# Fitting a minibinder to holo-[acyl-carrier-protein] synthase

One lysine stands apart at this site on holo-[acyl-carrier-protein] synthase from Entomoplasmatales: it sits on a helix, while its neighbours at the interface belong to strands and loops. Against this surface lay a three-helix minibinder of 64 residues.

Target sequence: MRQELGIDIVKNSRIKINYNFLIKFLTKTELKMMENFTSKKRKKEFAAGRWAAKEAIFKVLKTTKKINLNEIELGYDNNKLLIKNKNLSNIVVSLSHEKKYSIAIASWIGD

Starting binder: NPFMTEEEEDREIFAIVKEIDRYLKNLKAEGKPEIQRLAAELADLLGPGSYAALNVIKERLKKL

The two are predicted to dock like this:
């Protein structure tokens, strides 16, 4: 059953810095973005944020087709998190990084 | 609460998010416009370190 609003939380410590783990939910573009961070802490924070956001988005998807988490691409425009995929234009997402975890909210904004 | 330890606050944030998630999974609000407007407004309130924003979201969802 589809939800109108989705939320998810990911502990930053759940992130493993290895390709086989990260590619399950990051796009290749997002992996390249993560590689530019110098600290393991920031890499984990980045990846946890993207994971939480995509899980929240997945909860509000209305689709007859399956989409994998690593096919959802996120980015920023003027400090606002957005979904780059044009077929997901009816979903908005917000993300917060806390000290030990990342929290995301996604909402379906209607037809 | 100004007297909560950092660890206690972290635990409450996790619990609030899980409570919201359970509520949303059980909510039969298909197509209700006030939920969509509330969700869009409250998604913009979520910012860095915002325990208060999560409580606002929870309380507004309870009133639906």
């Amino acid at each position: 059953m589809r939800q109108e609003l989705g939320i998810d939380i990911v502990k930053n410590s759940r992130i493993k810095i290895n390709y086989n783990f990260l590619i399950k939910f990051l796009t290749k573009t997002e992996l390249k973005m993560m590689e530019n961070f110098t600290s393991k802490k920031r890499k984990k924070e980045f990846a946890a944020g993207r994971w939480a956001a995509k899980e929240a988005i997945f909860k509000v998807l209305k689709t007859t087709k399956k989409i994998n988490l690593n096919e959802i691409e996120l980015g920023y425009d003027n400090n606002k998190l957005l979904i780059k995929n044009k077929n997901l234009s009816n979903i908005v997402v917000s993300l917060s990084h806390e000290k030990k975890y990342s929290i995301a909210i996604a909402s379906w904004i209607g037809d | 609460n100004p007297f909560m330890t950092e660890e206690e606050e972290d635990r409450e944030i996790f619990a609030i998010v899980k409570e919201i998630d359970r509520y949303l999974k059980n909510l039969k609000a298909e197509g209700k416009p006030e939920i969509q407007r509330l969700a869009a407004e409250l998604a913009d309130l979520l910012g860095p370190g915002s325990y208060a924003a999560l409580n606002v979201i929870k309380e507004r969802l309870k009133k639906l």

Every structure and binding effect described here came from computation, and none from measurement. A script chose the changes, always in the binder, and each candidate was compared with the parent sequence, meaning the best design up to that point.

## The ends of the interface

The first candidate was Phe14Arg/Gln36Arg. Phe14, on helix 1, rested against the target's Ile9 and Lys11, while Gln36, on helix 2, hydrogen-bonded to the target's Glu4. The takeaway for this pair was that predicted binding deteriorated. Arg36 formed a salt bridge with Glu4 and a hydrogen bond to the target's Gly110 backbone, but Arg14 left Ile9 and Lys11 for Tyr101. Lost hydrophobic cover may have outweighed the new charge pair, though neither change was tested alone.

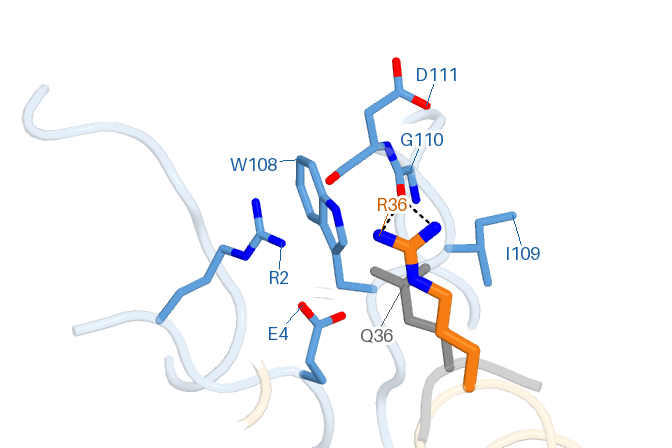
Gln36Arg near the target's Glu4 and Gly110, with the old side chain in gray, the new one in orange and target residues in blue. Each close-up shows one of several predicted models, with close polar atoms joined by dashes; some don't hold up in repeat predictions, and the text doesn't count them.

## Around the target's Leu5

Leu24His/Leu61Ile altered Leu24, which lay on helix 1 against the target's Leu5 and Gly6, and Leu61, which had no steady target contact on helix 3. These changes compromised predicted affinity. No reliable pose emerged, so there were no new contacts to interpret.

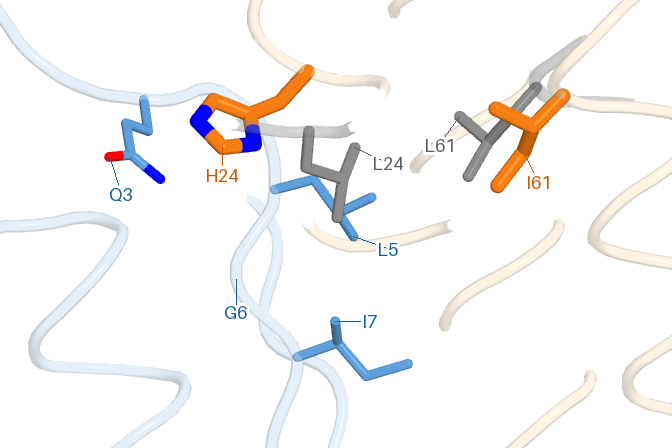
Leu24His/Leu61Ile, shown with target residues Gln3, Leu5, Gly6 and Ile7.

Leu24His/Ala43Ser paired the same replacement with one at Ala43, a helix 2 residue that grazed the target's Ser94 and Ile105. Here modelled binding suffered. His24 touched the target's Gln3 and Leu5, hydrogen-bonding to Gln3 and the Leu5 backbone, and Ser43 made a backbone hydrogen bond to Ser94. Such bonds may gain little, since polar groups must give up water to form them.

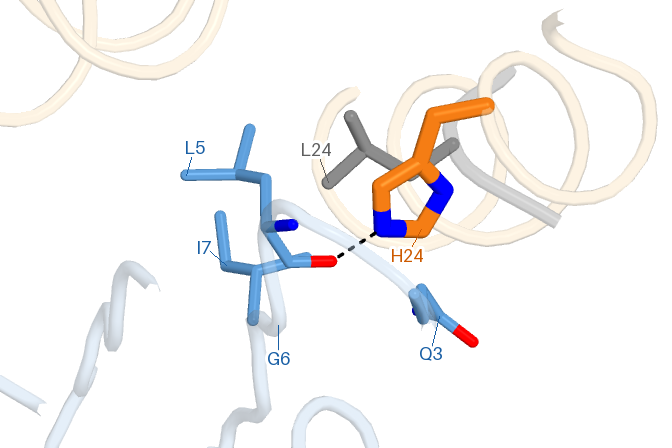
Leu24His beside the target's Gln3, Leu5 and Gly6.

Leu24Ile/Ile57Arg again replaced the leucine covering Leu5 and Gly6, along with Ile57, which had no steady target contact on helix 3. This variant was a weaker predicted binder than the parent sequence. Ile24 kept Leu5 but lost Gly6, and Arg57 found no partner. Both replacements for Leu24 had given up Gly6, suggesting that leucine's shape suited the spot, although a second change always clouded the comparison.

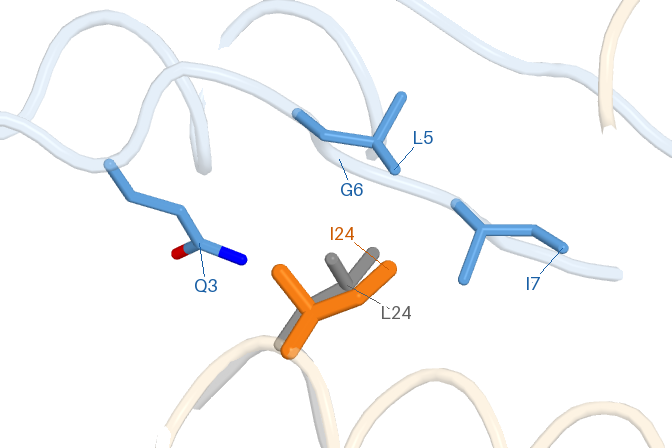
Leu24Ile beside the target's Leu5 and Gly6.

## The middle of helix 1

Ile13Met/Val17Met changed Ile13, which leaned on the target's Tyr101, and Val17, which covered its Ile7 and Ile9. The upshot was that predicted binding held steady, and the parent sequence stayed. Both methionines kept the old contacts, with Met13 also reaching the target's Ile9 and Met17 its Asp8. Meanwhile, helix 2 lost contact with the target's Leu5 and Ser94. The patch seemed to tolerate longer, flexible hydrophobic side chains without rewarding them.

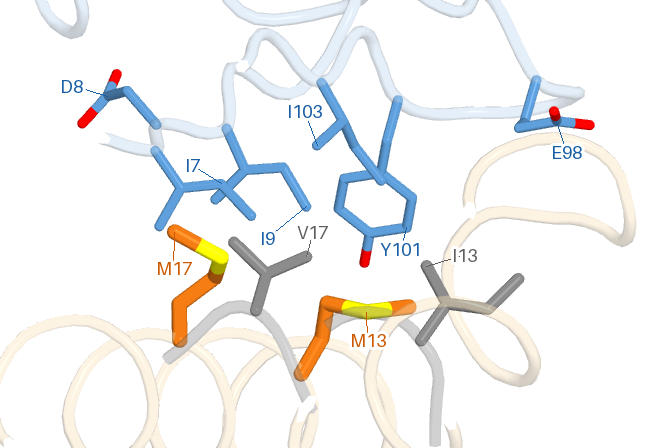
Ile13Met/Val17Met against the target's Ile7, Asp8, Ile9 and Tyr101.

Asp21Gly/Leu61Ile replaced Asp21, which formed a salt bridge with that helical lysine, the target's Lys59, and revisited the non-contacting Leu61. The pair reduced computed affinity. Gly21 only brushed the target's Ile7, Ile61 made no steady contact, and the pose shifted. Losing the bridge was a plausible cause, and glycine also tends to loosen a helix.

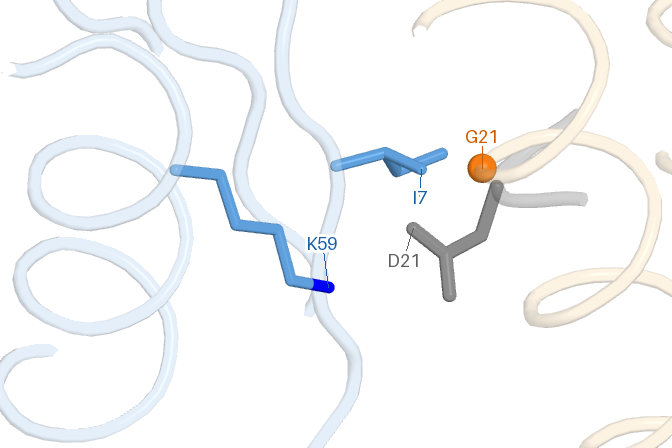
Asp21Gly near the target's Ile7 and Lys59.

## The charged partners of helix 1

Glu6Ser/Phe14Arg changed Glu6, salt-bridged to the target's Lys99, together with the phenylalanine on Ile9 and Lys11. For this combination, predicted binding suffered. The binder found no trustworthy pose. Removing an acid and adding a base beside several target lysines could have been unfavorable, but there were no contacts to confirm it.

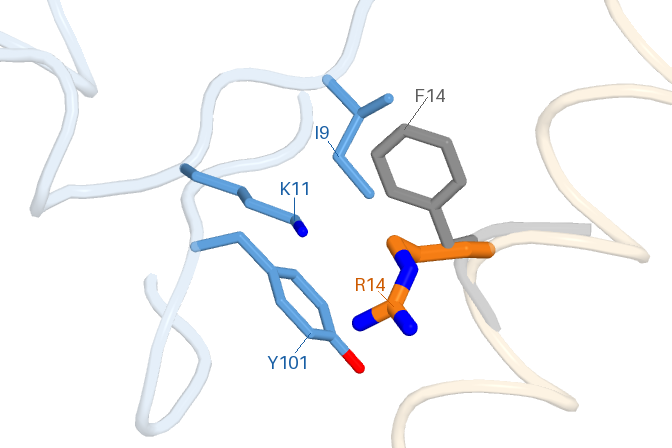
Phe14Arg near the target's Ile9, Lys11 and Tyr101, with the variant laid onto the earlier design's pose.

Asp21Glu/Gly49Asn lengthened the acid paired with Lys59 and replaced Gly49, a helix 3 residue with no steady target contact. The candidate was expected to bind more weakly than its parent. Glu21 kept the bridge and Asn49 engaged nothing, while the binder's Glu6 switched from the target's Lys99 to Lys11. The contacts did not clearly explain the loss, which could have come from either change.

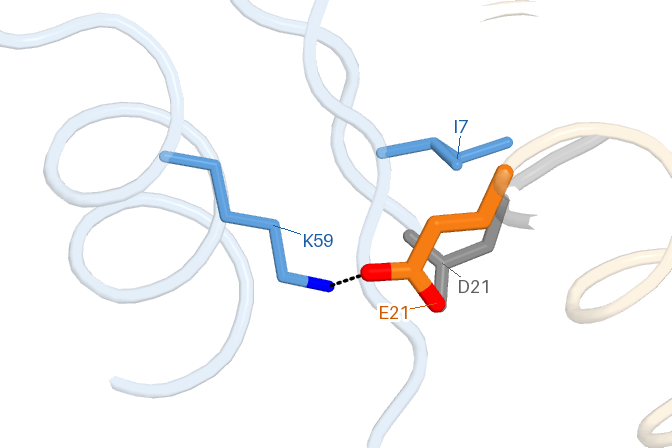
Asp21Glu near the target's Ile7 and Lys59.

Asp10Glu lengthened another helix 1 acid, this one bridged to the target's Lys100. The takeaway was that predicted binding improved, and this became the parent sequence. Glu10 paired with the target's Lys11 instead and nestled against Tyr101. Its extra methylene probably let it reach a lysine and an aromatic ring at once, and glutamate is also more comfortable in helices than aspartate.

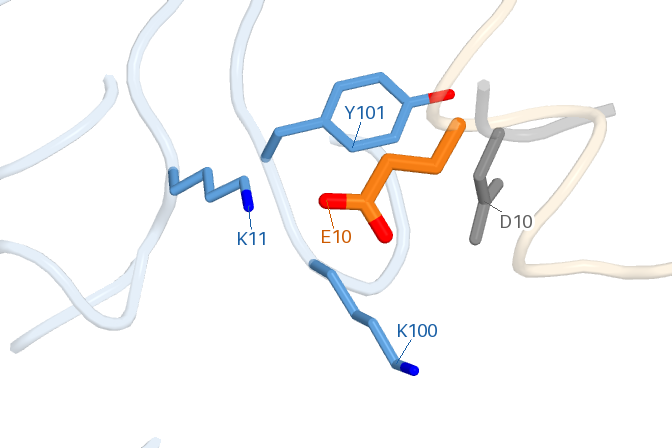
Asp10Glu among the target's Lys11, Lys100 and Tyr101.

## Helix 3 and the Lys59 contact

Ala52Pro changed a residue early in helix 3 that had no steady contact with the target. It lowered predicted affinity. Pro52 made no steady contact either, so the interface offered no explanation. Proline restricts the backbone, and its effect can depend heavily on its surroundings.

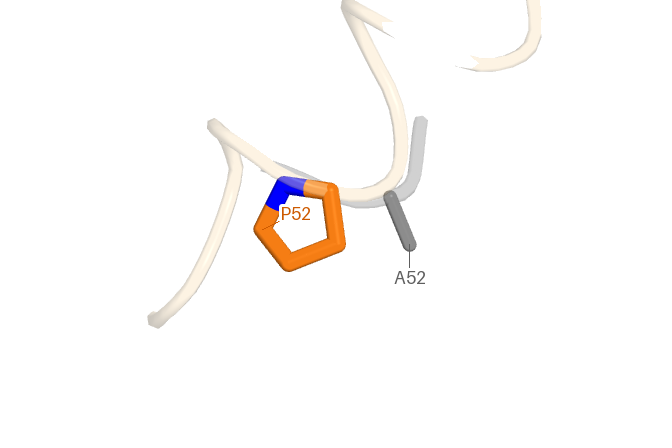
Ala52Pro, with no target residue close enough to be drawn.

Asp21Ala changed only the aspartate bridged to the target's Lys59. Modelled binding suffered badly. Ala21 made just glancing contact with Ile7 and Lys59. Because alanine suits helices well, the missing salt bridge was the likeliest cause. Together with the glycine and glutamate candidates, this pointed to a preference for an acid here, perhaps specifically the short one.

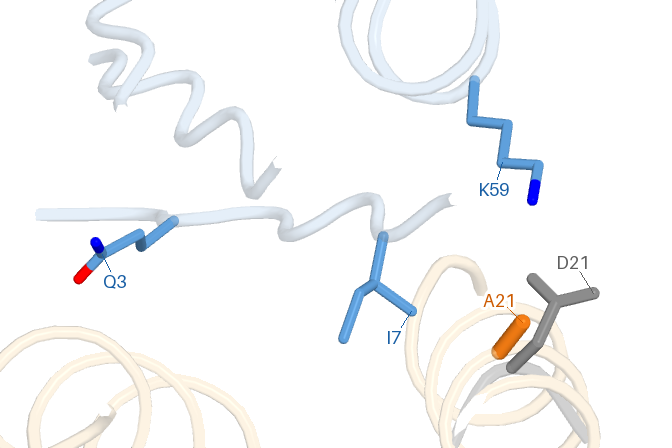
Asp21Ala near the target's Ile7 and Lys59.

## Helix 2 and the turn into helix 3

Gly31Asp/Ala52Pro combined a helix 2 change with the proline tried earlier. Neither Gly31 nor Ala52 held a steady target contact in the parent sequence. This variant was a far stronger predicted binder and became the new parent.

Asp31 had no steady contact and Pro52 only skimmed the target's Ser94 and Ser96, but the pose shifted. The binder's Glu6 moved from Lys99 to Lys100, Glu9 took up Lys99, and Glu10 gained a hydrogen bond to Tyr101. Phe14 let go of the target's Lys11, and Leu46 of its Ser94. The benefit seemed to come from reseating the binder. Proline alone had done worse and Asp31 was never tried alone, so the gain could be assigned only to the pair.

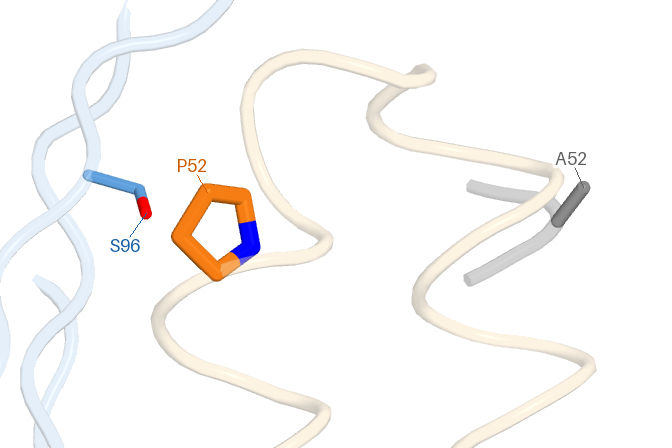
Ala52Pro near the target's Ser96, with the old binder laid onto the new pose.

Leu42Phe enlarged a helix 2 residue that sat against the target's Ile103. The result was a steep drop in predicted binding. Phe42 lost Ile103 and hardly reached Ile105. The pose moved, breaking the binder's Glu9 bridge to Lys99 and its Glu10 hydrogen bond to Tyr101. The rigid ring was probably too bulky for the space leucine had filled.

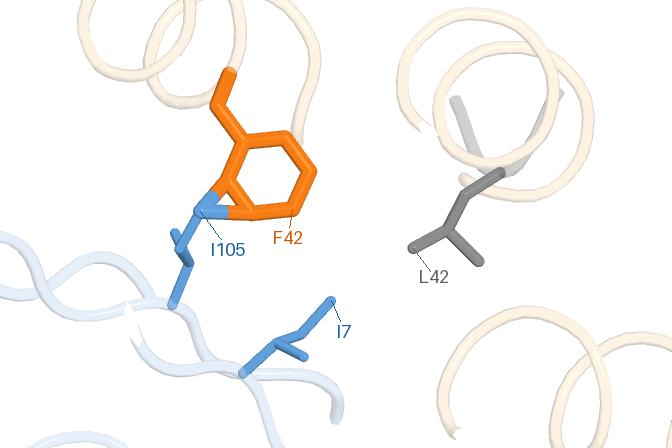
Leu42Phe near the target's Ile7 and Ile105, with the old binder laid onto the new pose.

Gly47Lys added a side chain in the loop between helices 2 and 3, where glycine lightly touched the target's Glu98. It severely compromised computed affinity. Lys47 made a backbone hydrogen bond to the target's Ser96 but no salt bridge with Glu98. The pose shifted, and the binder's Glu6 and Glu9 lost their bridges to Lys100 and Lys99. The turn may have needed backbone angles that glycine adopts most easily.

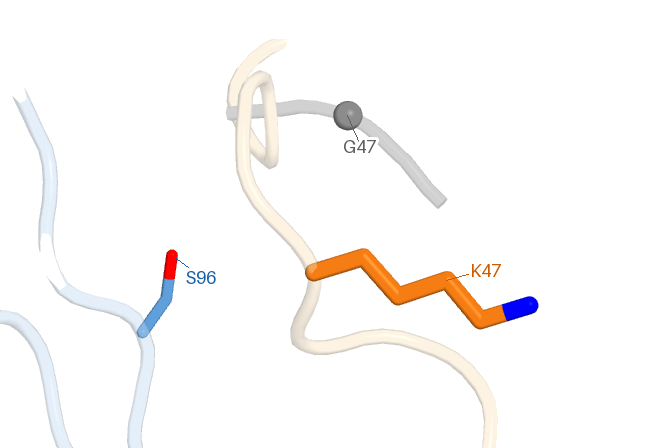
Gly47Lys near the target's Ser96, with the old binder laid onto the new pose.

## Along the target's Ser96 and Ile7

Gly49Ala added a methyl group to a helix 3 residue whose backbone now hydrogen-bonded to the target's Ser96. Predicted binding was essentially unaffected, and the change was not kept. Ala49 retained that bond and added packing and a backbone hydrogen bond with the target's Glu98. There appeared to be room for a small side chain, though the added contacts brought no clear benefit.

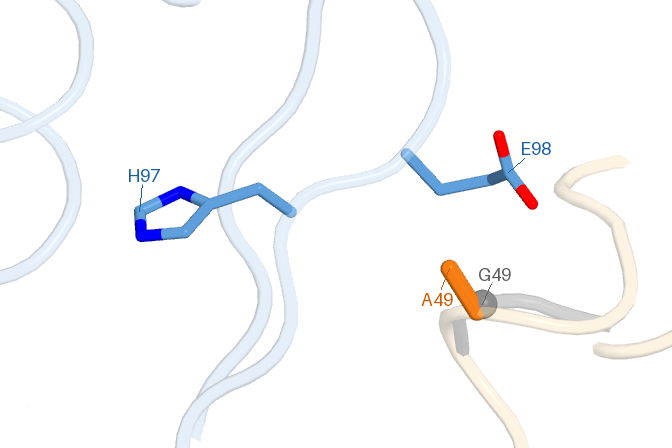
Gly49Ala beside the target's His97 and Glu98.

Ile20Val trimmed a helix 1 residue resting on the target's Ile7. It was predicted to bind about as well as the parent sequence, which was retained. Val20 still met Ile7, suggesting that the extra carbon of isoleucine contributed little.

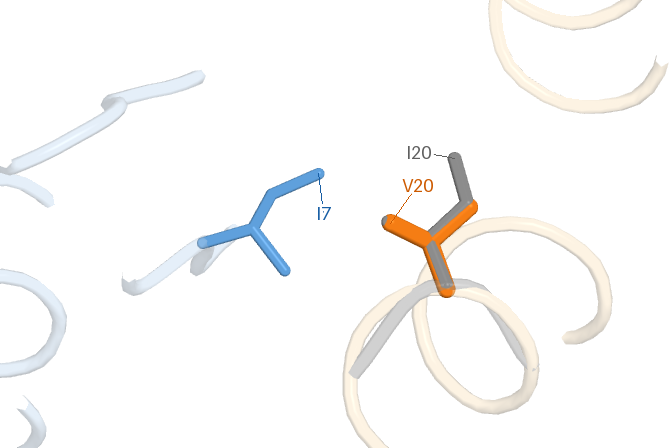
Ile20Val against the target's Ile7.

## What this target wants

The best design overall carried Asp10Glu/Gly31Asp/Ala52Pro. It was predicted to bind far better than the starting binder, with a confidently modelled interface.

Final binder: NPFMTEEEEEREIFAIVKEIDRYLKNLKAEDKPEIQRLAAELADLLGPGSYPALNVIKERLKKL

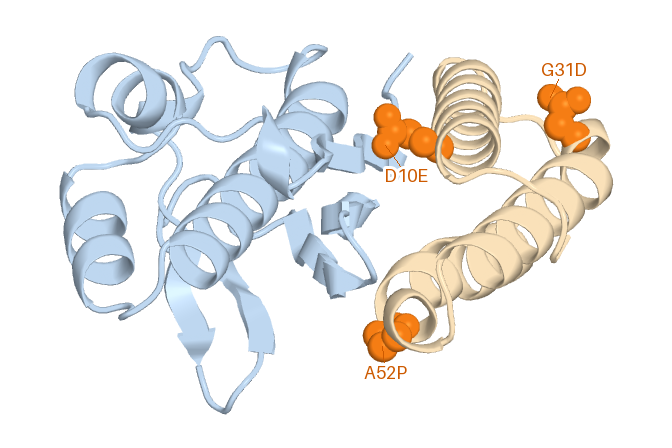
The final complex, with the target in pale blue, the binder in pale orange and the side chains that differ from the start as orange spheres.

The predictions favored hydrophobic cover over the target's strands. The binder's Ile13, Phe14, Val17, Ile20 and Leu24 lay along the target's Tyr101, Ile9, Ile7 and Leu5. Leu42 and Leu46 covered the target's Ile103, and in the final pose Val56 and Ile57 met its Ile105. Methionines at binder positions 13 and 17 were tolerated together, as was valine at 20, whereas position 42 strongly preferred leucine to phenylalanine.

Around that core, the models favored acids facing the target's lysines: Asp21 for Lys59, Glu10 for Lys11, and Glu6 and Glu9 for Lys100 and Lys99. The evidence was most direct for Asp21 and Glu10. The binder's Arg60 also paired with the target's Glu4, though that contact went untested.

The predictions further favored keeping Gly47, a small residue at 49 where the binder's backbone meets the target's Ser96, and Asp31 and Pro52 as a pair. They argued against removing the charge at binder position 21, adding an aromatic ring at 42 or placing lysine at 47. Less directly, since those changes never came alone, they also argued against arginine at 14 and against replacing Leu24.